User: The target is a DUF4183 domain-containing protein from Paenibacillaceae.

Target sequence: MAGPIMYSTGIIDNRAPNPGTGRPVTNLVIRVENNETVAASAEGVPIILIEVFNETPSGGGFGNQSTYSLNQFSLGDVNQSASTFTLDNVFANLDNFGVRYTLTSTGSFIISIPTVTVTGKNENGTIIATYPLSAVT

Starting minibinder, the first template: DLSKMKDLREIFDYLTEKEGIFVESLEPDPEKQPPSYYVYFKYKGEKYLYIIDDGKVEKYKVDKDNNIIKQLN

The predicted pose of the binder on its target:
Amino acid sequence: MAGPIMYSTGIIDNRAPNPGTGRPVTNLVIRVENNETVAASAEGVPIILIEVFNETPSGGGFGNQSTYSLNQFSLGDVNQSASTFTLDNVFANLDNFGVRYTLTSTGSFIISIPTVTVTGKNENGTIIATYPLSAVT
Amino acid sequence: DLSKMKDLREIFDYLTEKEGIFVESLEPDPEKQPPSYYVYFKYKGEKYLYIIDDGKVEKYKVDKDNNIIKQLN
Repeated sequence: MAGPIMYSTGIIDNRAPNPGTGRPVTNLVIRVENNETVAASAEGVPIILIEVFNETPSGGGFGNQSTYSLNQFSLGDVNQSASTFTLDNVFANLDNFGVRYTLTSTGSFIISIPTVTVTGKNENGTIIATYPLSAVT
Repeated sequence: DLSKMKDLREIFDYLTEKEGIFVESLEPDPEKQPPSYYVYFKYKGEKYLYIIDDGKVEKYKVDKDNNIIKQLN
């Protein structure tokens, strides 16, 4: 089993800008694009685990992070019908949220690195934000 | 025992490590308190849904689009 390689948005602030207004983002679109032109040819199939989490305030300056959505895909499986996977309505109507993904492989090495895009949409379905992800070490 | 588990990560680890199941999706029902959990998974080429709710587990067979085909228990 090769990996893990992990990326995260960190915690994203989504608080309502004014009392009585809604939070800007209500849902996330998480798109995974498999860039492998030869699916898992040598050493196995890439696996992506996607976690969406939020942080509950606590005393002392550190919040408690809790994963509230977990999705896992096998990338490059010849029995899958698409090279792109989309979670198009992940709940995010919270004061904060974050997205973290972990890449592994069923083989020893040779990992196809997918492109992962995280966007936020408002209650009308309009995309209003794109969130960069950084490697976690 | 799944019916007793309350934590999303605990459920994921149990199914993955103890049952050899490939979990595809694990999410709470946003309308329930305490939350119930919807677990979509693959096992031996077939797809399933478990709903874990307050001491019980409902088990379903689902199609490729996760539509319920039949209840298993």

Model: Every structure and binding outcome here is a computed prediction, not a measurement.

User: Is Leu8→Trp + Phe22→Val + Leu26→Met in the binder predicted to strengthen or weaken binding?

Model: It is predicted to weaken it greatly. In the template, helix residue Leu8 rests against target Thr67, Tyr68 and Leu70. On the binder's first strand, Phe22 lies against target Gln72 and Phe73, and Leu26 forms a backbone hydrogen bond with target Leu70. The mutant cannot be placed reliably on the target, and no single mutation can be blamed.

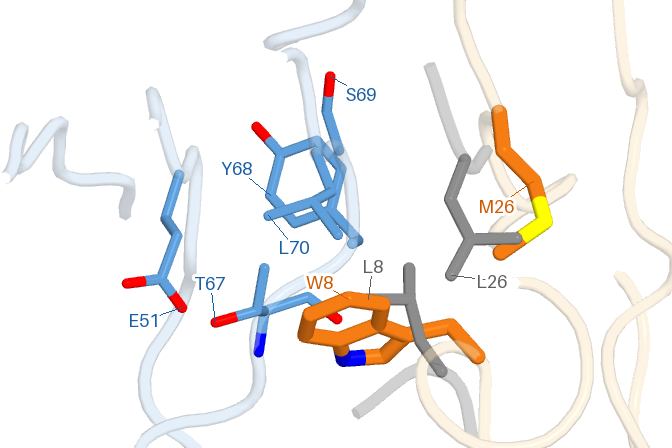
Leu8→Trp + Leu26→Met near target Thr67, Tyr68 and Leu70, with old side chains gray, new ones orange and target residues blue. The close-ups each come from a single predicted structure, whose polar contacts are dashed; a bond that most other predictions lack is treated as absent in the text.

User: Does Leu8→Tyr + Phe12→Trp make this a weaker binder?

Model: Yes, a far weaker one by prediction. Binder Phe12 normally contacts target Leu49 and Leu70, on the same helix face as Leu8. With both binder side chains enlarged, no dependable bound arrangement emerges, possibly because the helix has too little room.

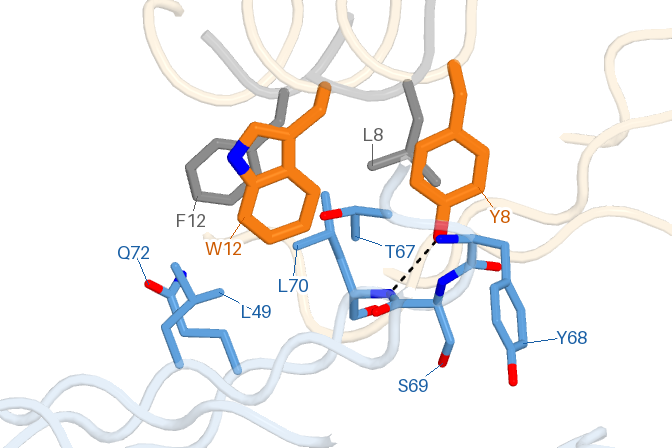
Leu8→Tyr + Phe12→Trp beside target Leu49, Tyr68 and Leu70.

User: Which way does affinity move with Leu2→Ile + Phe12→Tyr + Leu26→Ala?

Model: Predicted affinity moves upward, and this mutant becomes the template. Binder Tyr12 keeps the contacts with target Leu49 and Leu70 and adds packing and a hydrogen bond with target Gln72, whose amide suits a hydroxyl. Binder Ala26 retains the backbone bond to target Leu70, while loop position 2 has no lasting contact before or after.

Elsewhere, binder Arg9 now nestles against its salt-bridge partner, target Glu51. Binder Phe22 loses contact with target Phe73, and binder Ser25 loses its hydrogen bond to target Asn71. This mutant alone cannot show which mutation helps.

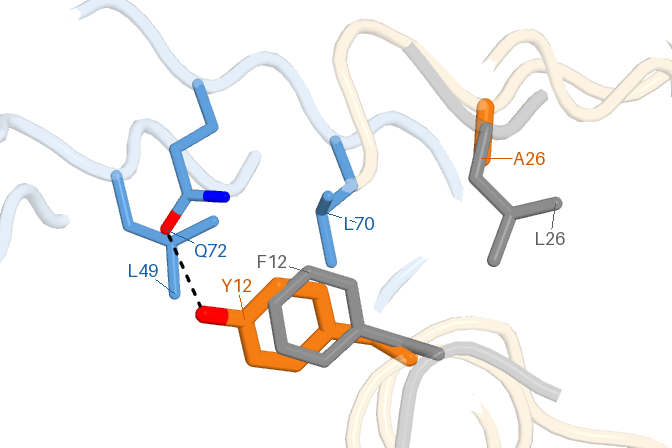
Phe12→Tyr + Leu26→Ala with target Leu49, Leu70 and Gln72.

User: Is the Tyr12→Trp mutant a stronger binder than the template, or a weaker one?

Model: A much weaker one, as modelled. Tyrosine fits against target Leu49, Leu70 and Gln72, whereas tryptophan leaves the binding geometry uncertain. As this is the only mutation, the site seems unable to accommodate the larger double ring.

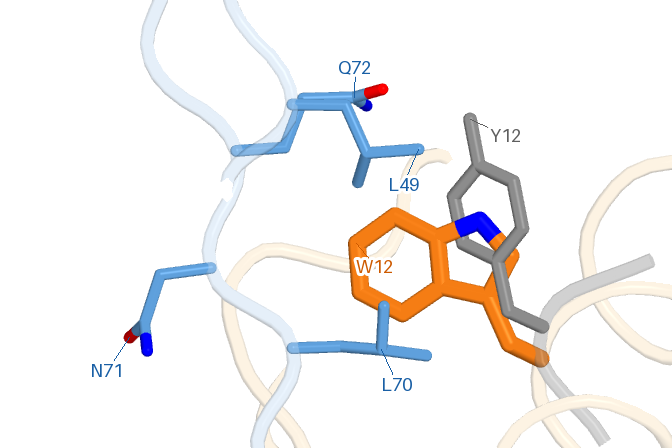
Tyr12→Trp beside target Leu49, Leu70 and Gln72.

User: Would Phe22→Tyr + Val23→Ala + Glu24→Ile be preferred over the template?

Model: No, the template is predicted to bind far better. There, all three strand residues meet target Gln72: Phe22 leans on it and on target Ile47, while Val23 and Glu24 hydrogen-bond to it through their backbones. Side-chain swaps can in principle preserve such bonds, but the mutant yields no trustworthy complex, leaving the cause unresolved.

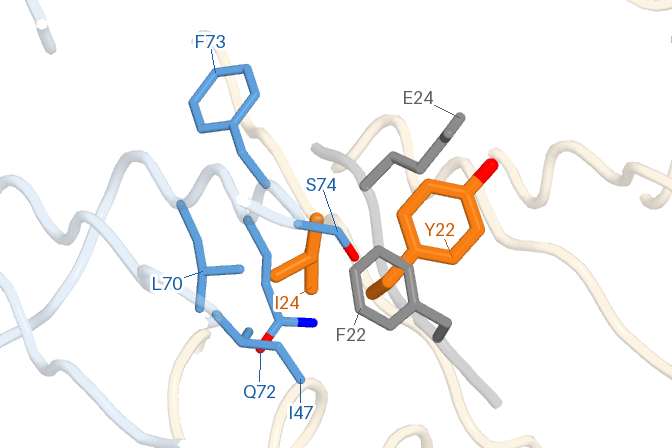
Phe22→Tyr + Glu24→Ile, laid onto the template's pose, near target Ile47, Gln72 and Phe73.

User: Classify the effect of Glu27→Ser on affinity: enhancing, neutral or detrimental?

Model: About neutral in the prediction, so the template keeps Glu27. This strand residue hydrogen-bonds to target Ser69, whereas serine only grazes target Tyr68. The lost bond apparently contributes little.

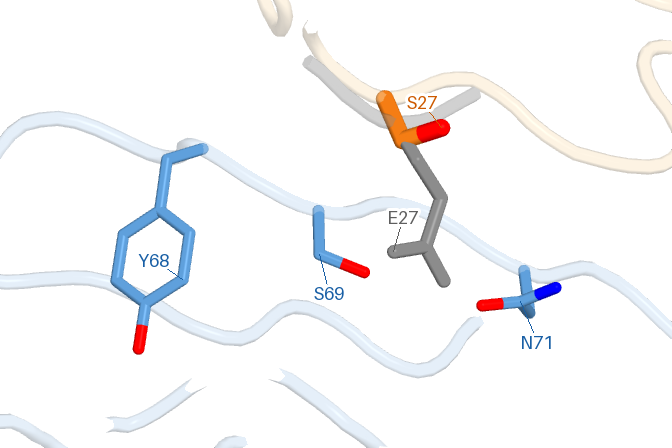
Glu27→Ser with target Tyr68, Ser69 and Asn71.

User: Is Pro28→Val + Glu58→Lys predicted to strengthen or weaken binding?

Model: It is predicted to strengthen it greatly, and both mutations enter the template. Binder Pro28 lies against target Tyr68; Val28 keeps that contact and adds a hydrogen bond between the two backbones. Valine has the backbone NH that proline lacks, so it plausibly extends the strand pairing, even as binder Glu27 loses its bond to target Ser69. Position 58, on the binder's fourth strand, has no persistent target contact with either residue, though this pair cannot exclude a contribution from it.

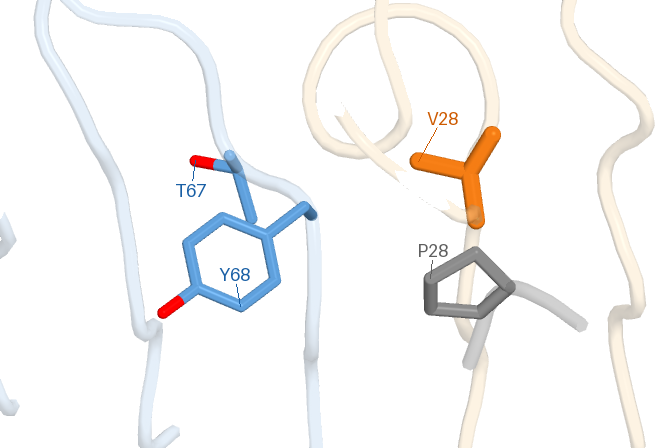
Pro28→Val beside target Thr67 and Tyr68.

User: Does Asp7→Ser make this a weaker binder?

Model: Not weaker; it is predicted to be stronger, and Ser7 joins the template. Asp7, in a binder loop, only brushes target Ser66 and Thr67, and serine makes no consistent contact. The contacts do not explain the gain.

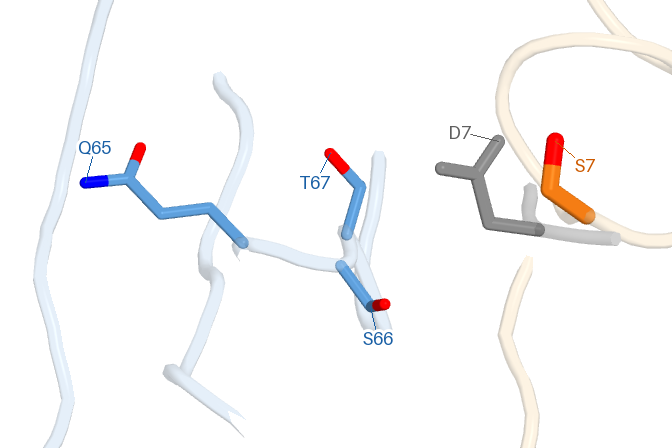
Asp7→Ser near target Gln65, Ser66 and Thr67.

User: In which direction does Leu8→Arg + Tyr12→Arg move affinity?

Model: Steeply downward, by prediction. In this template, Leu8 covers target Thr67, Tyr68 and Ser69, and Tyr12 covers target Leu49, Leu70 and Gln72. The mutant finds no convincing placement. A likely reason is the cost of burying two charges against a partly hydrophobic surface, although their separate effects are unknown.

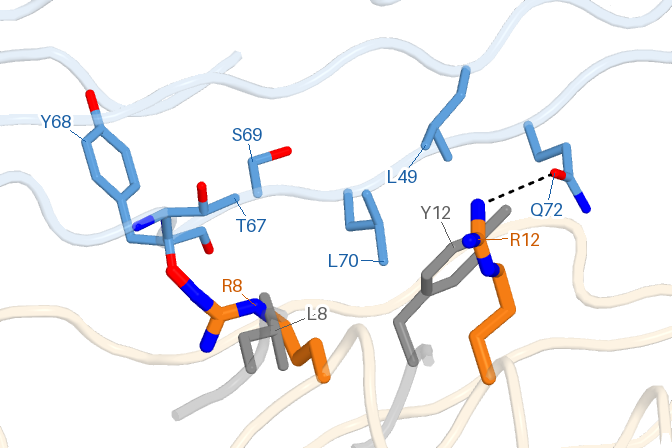
Leu8→Arg + Tyr12→Arg with target Leu49, Tyr68, Leu70 and Gln72.

User: Which better describes Leu8→Ile + Phe22→His + Ala26→Gln: a stronger binder or a weaker one?

Model: A far weaker one, as computed. Binder Ile8 touches target Leu70 in place of Ser69, and binder His22 keeps target Gln72 but loses Phe73. Binder Gln26 preserves the backbone bond, while Arg9 loses its packing against target Glu51. The missing aromatic contact may matter, as may the added bulk at binder position 26.

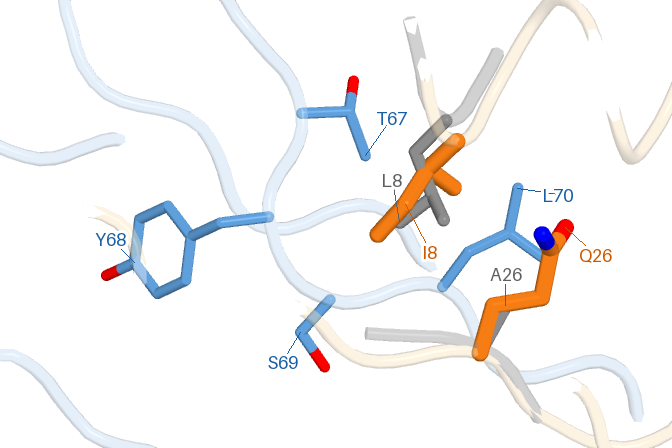
Leu8→Ile + Ala26→Gln along target Thr67, Tyr68, Ser69 and Leu70.

User: Would Val28→Pro be preferred for engaging the target?

Model: No, the template is expected to bind much better. Proline still touches target Tyr68, but the backbone hydrogen bond disappears. Binder Pro30 also loses contact with target Tyr68 and Phe91, and binder Arg9 its packing against target Glu51. This reversal isolates position 28 and supports the idea that its backbone bond secures the strand and positions the following loop.

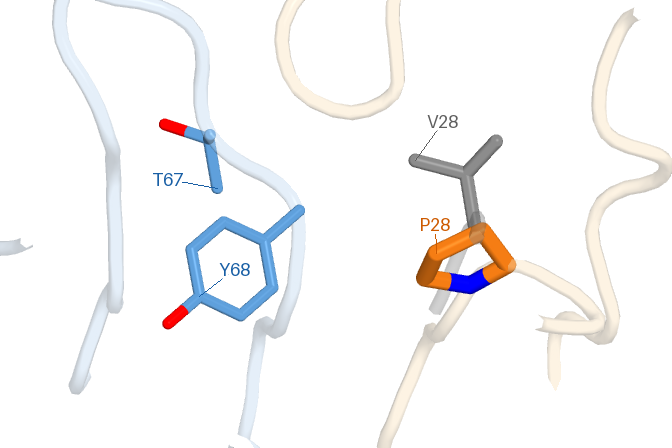
Val28→Pro next to target Thr67 and Tyr68.

User: Is Tyr12→Phe + Ala26→Leu enhancing, neutral or detrimental?

Model: Detrimental to predicted affinity. Binder Phe12 still contacts target Leu49, Leu70 and Gln72 but lacks the hydrogen bond, and binder Leu26 keeps its backbone pairing. Binder Ser25 and Glu27 gain hydrogen bonds to target Asn71 and Ser69, respectively. However, packing is lost between binder Arg9 and target Glu51, and between binder Pro30 and target Tyr68 and Leu94. Either mutation could be responsible.

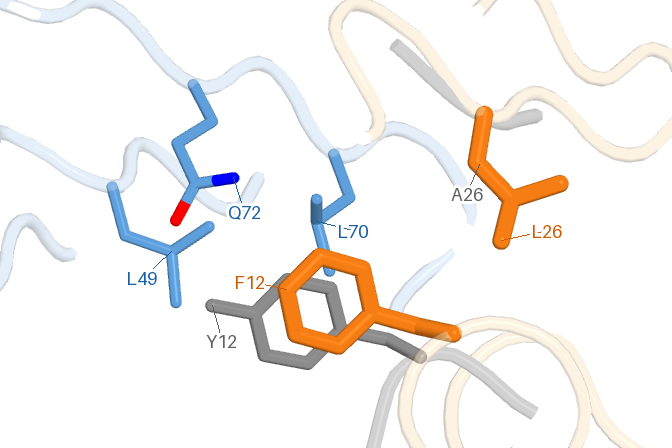
Tyr12→Phe + Ala26→Leu with target Leu49, Leu70 and Gln72.

User: Is Ser25→Ala + Ala26→Asn + Glu27→Asn expected to strengthen or weaken binding?

Model: It is expected to weaken it sharply. Binder position 25 only skims target Leu70 and Asn71 either way. Binder Asn26 adds packing to its backbone bond with target Leu70, binder Asn27 hydrogen-bonds to target Ser69, and binder Glu31 gains a salt bridge with target Arg23. Against that, binder Arg9 loses its packing with target Glu51. The contacts explain so large a drop poorly, though a polar amide against leucine may be costly.

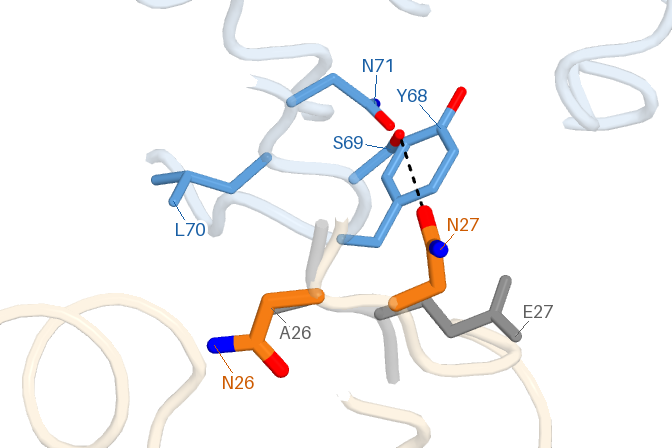
Ala26→Asn + Glu27→Asn beside target Ser69, Leu70 and Asn71.

User: Does Tyr12→Asn + Val23→Met + Glu24→Pro give a weaker binder?

Model: Yes, a much weaker one in the prediction, with no well-defined complex. Asparagine removes the binder ring that covers target Leu49 and Leu70, and proline could disrupt the backbone pairing between binder position 24 and target Gln72. Neither effect can be separated from the other or from that of binder Met23.

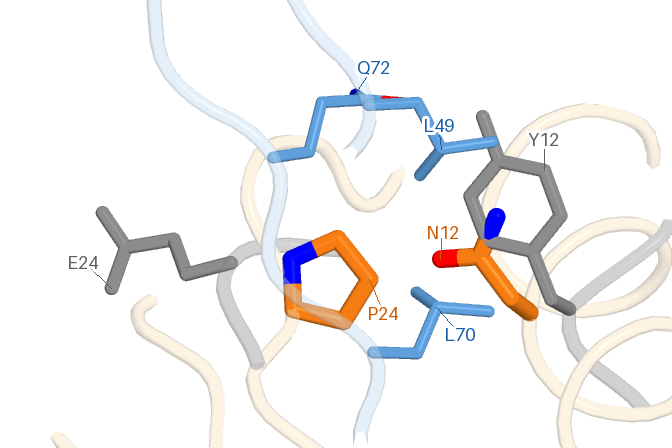
Tyr12→Asn + Glu24→Pro near target Leu49, Leu70 and Gln72.

User: Where does affinity go with Ala26→Gly + Pro30→Asn?

Model: Far downward, as modelled. In the template, Ala26 pairs with target Leu70, and loop residue Pro30 sits against target Tyr68, Phe91 and Leu94. The mutant's position on the target is uncertain. Glycine may loosen the strand, and asparagine may suit that hydrophobic patch less well than a proline ring.

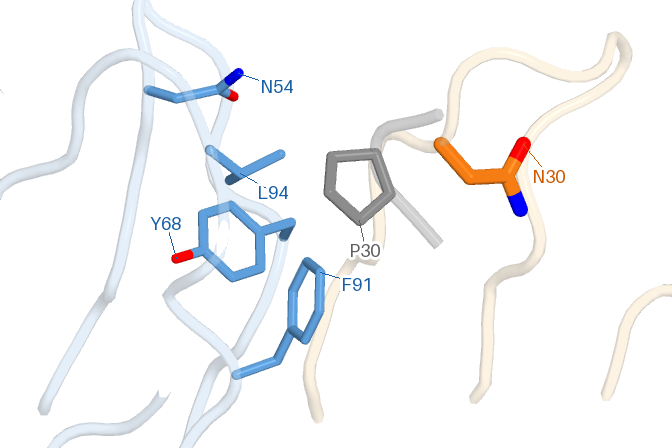
Pro30→Asn, laid onto the template's pose, with target Tyr68, Phe91 and Leu94.

User: Is Leu8→Met + Ala26→Ser stronger or weaker than the template?

Model: Weaker, by prediction. Binder Met8 keeps target Thr67, Tyr68 and Ser69 and also reaches Leu70. Binder Ser26 holds the backbone bond, but Arg9 loses its snug fit against target Glu51. Methionine's flexibility or serine's polarity might outweigh the added contact.

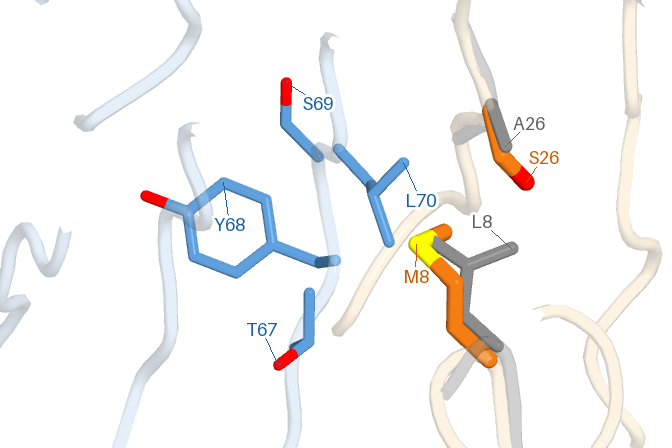
Leu8→Met + Ala26→Ser along target Thr67, Tyr68, Ser69 and Leu70.

User: Would Ser25→Gln + Val28→Gln be preferred over the template?

Model: No, they are predicted to bind about equally, so the template stays. Binder Gln25, like serine, has only glancing contact with target Leu70 and Asn71. Binder Gln28 keeps both the backbone bond and the packing with target Tyr68, suggesting that an available backbone NH matters more here than valine itself.

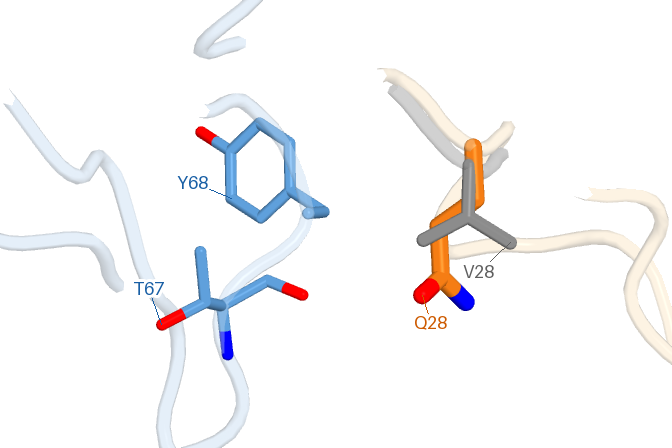
Val28→Gln beside target Thr67 and Tyr68.

User: Classify Ala26→Leu: enhancing, neutral or detrimental?

Model: Detrimental to computed affinity, so alanine stays. Leucine keeps the backbone bond and adds packing with target Leu70, while binder Ser25 and Glu27 gain hydrogen bonds to target Asn71 and Ser69. Yet binder Arg9 loses its packing against target Glu51, so the extra bulk may shift how the helix sits. Because this mutation is unfavorable alone, the result for Tyr12→Phe + Ala26→Leu does not establish the value of tyrosine's hydroxyl.

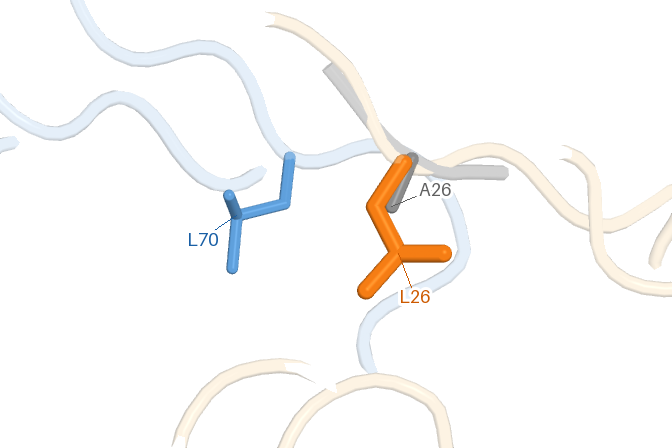
Ala26→Leu next to target Leu70.

User: Which design is best overall?

Model: The template carrying Leu2→Ile + Asp7→Ser + Phe12→Tyr + Leu26→Ala + Pro28→Val + Glu58→Lys. It is predicted to bind far better than the starting design, with a confidently modelled interface.

Final sequence: DISKMKSLREIYDYLTEKEGIFVESAEVDPEKQPPSYYVYFKYKGEKYLYIIDDGKVKKYKVDKDNNIIKQLN

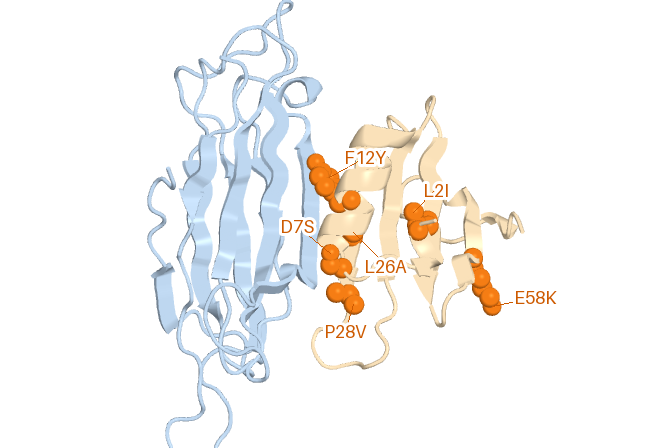
The whole final complex, with the target pale blue, the binder pale orange and side chains that differ from the start as orange spheres.

User: What does this target want from a binder?

Model: The predictions favor a binder strand whose backbone pairs with target Gln72, Leu70 and Tyr68 through positions 24, 26 and 28. Alanine is preferred at 26: leucine is worse alone, and every combination with glycine, serine, asparagine or glutamine there also loses. Position 28 takes valine and appears to tolerate glutamine. Flanking these, the best design keeps Phe22 against target Gln72 and Phe73, and Pro30 against target Tyr68, Phe91 and Leu94.

On the binder's helix, they favor Leu8 over target Thr67 to Ser69, a positive Arg9 close against target Glu51, and a single aromatic ring at 12 over target Leu49 and Leu70, with tyrosine also bonding to target Gln72. Serine beats aspartate at binder position 7 for no evident reason.

They argue against tryptophan at 12 and proline at 28 and, from combined mutations only, against aromatic residues at 8, arginines at 8 and 12, and proline at 24. Extra hydrogen bonds from binder positions 25 and 27 are no sign of better predicted binding.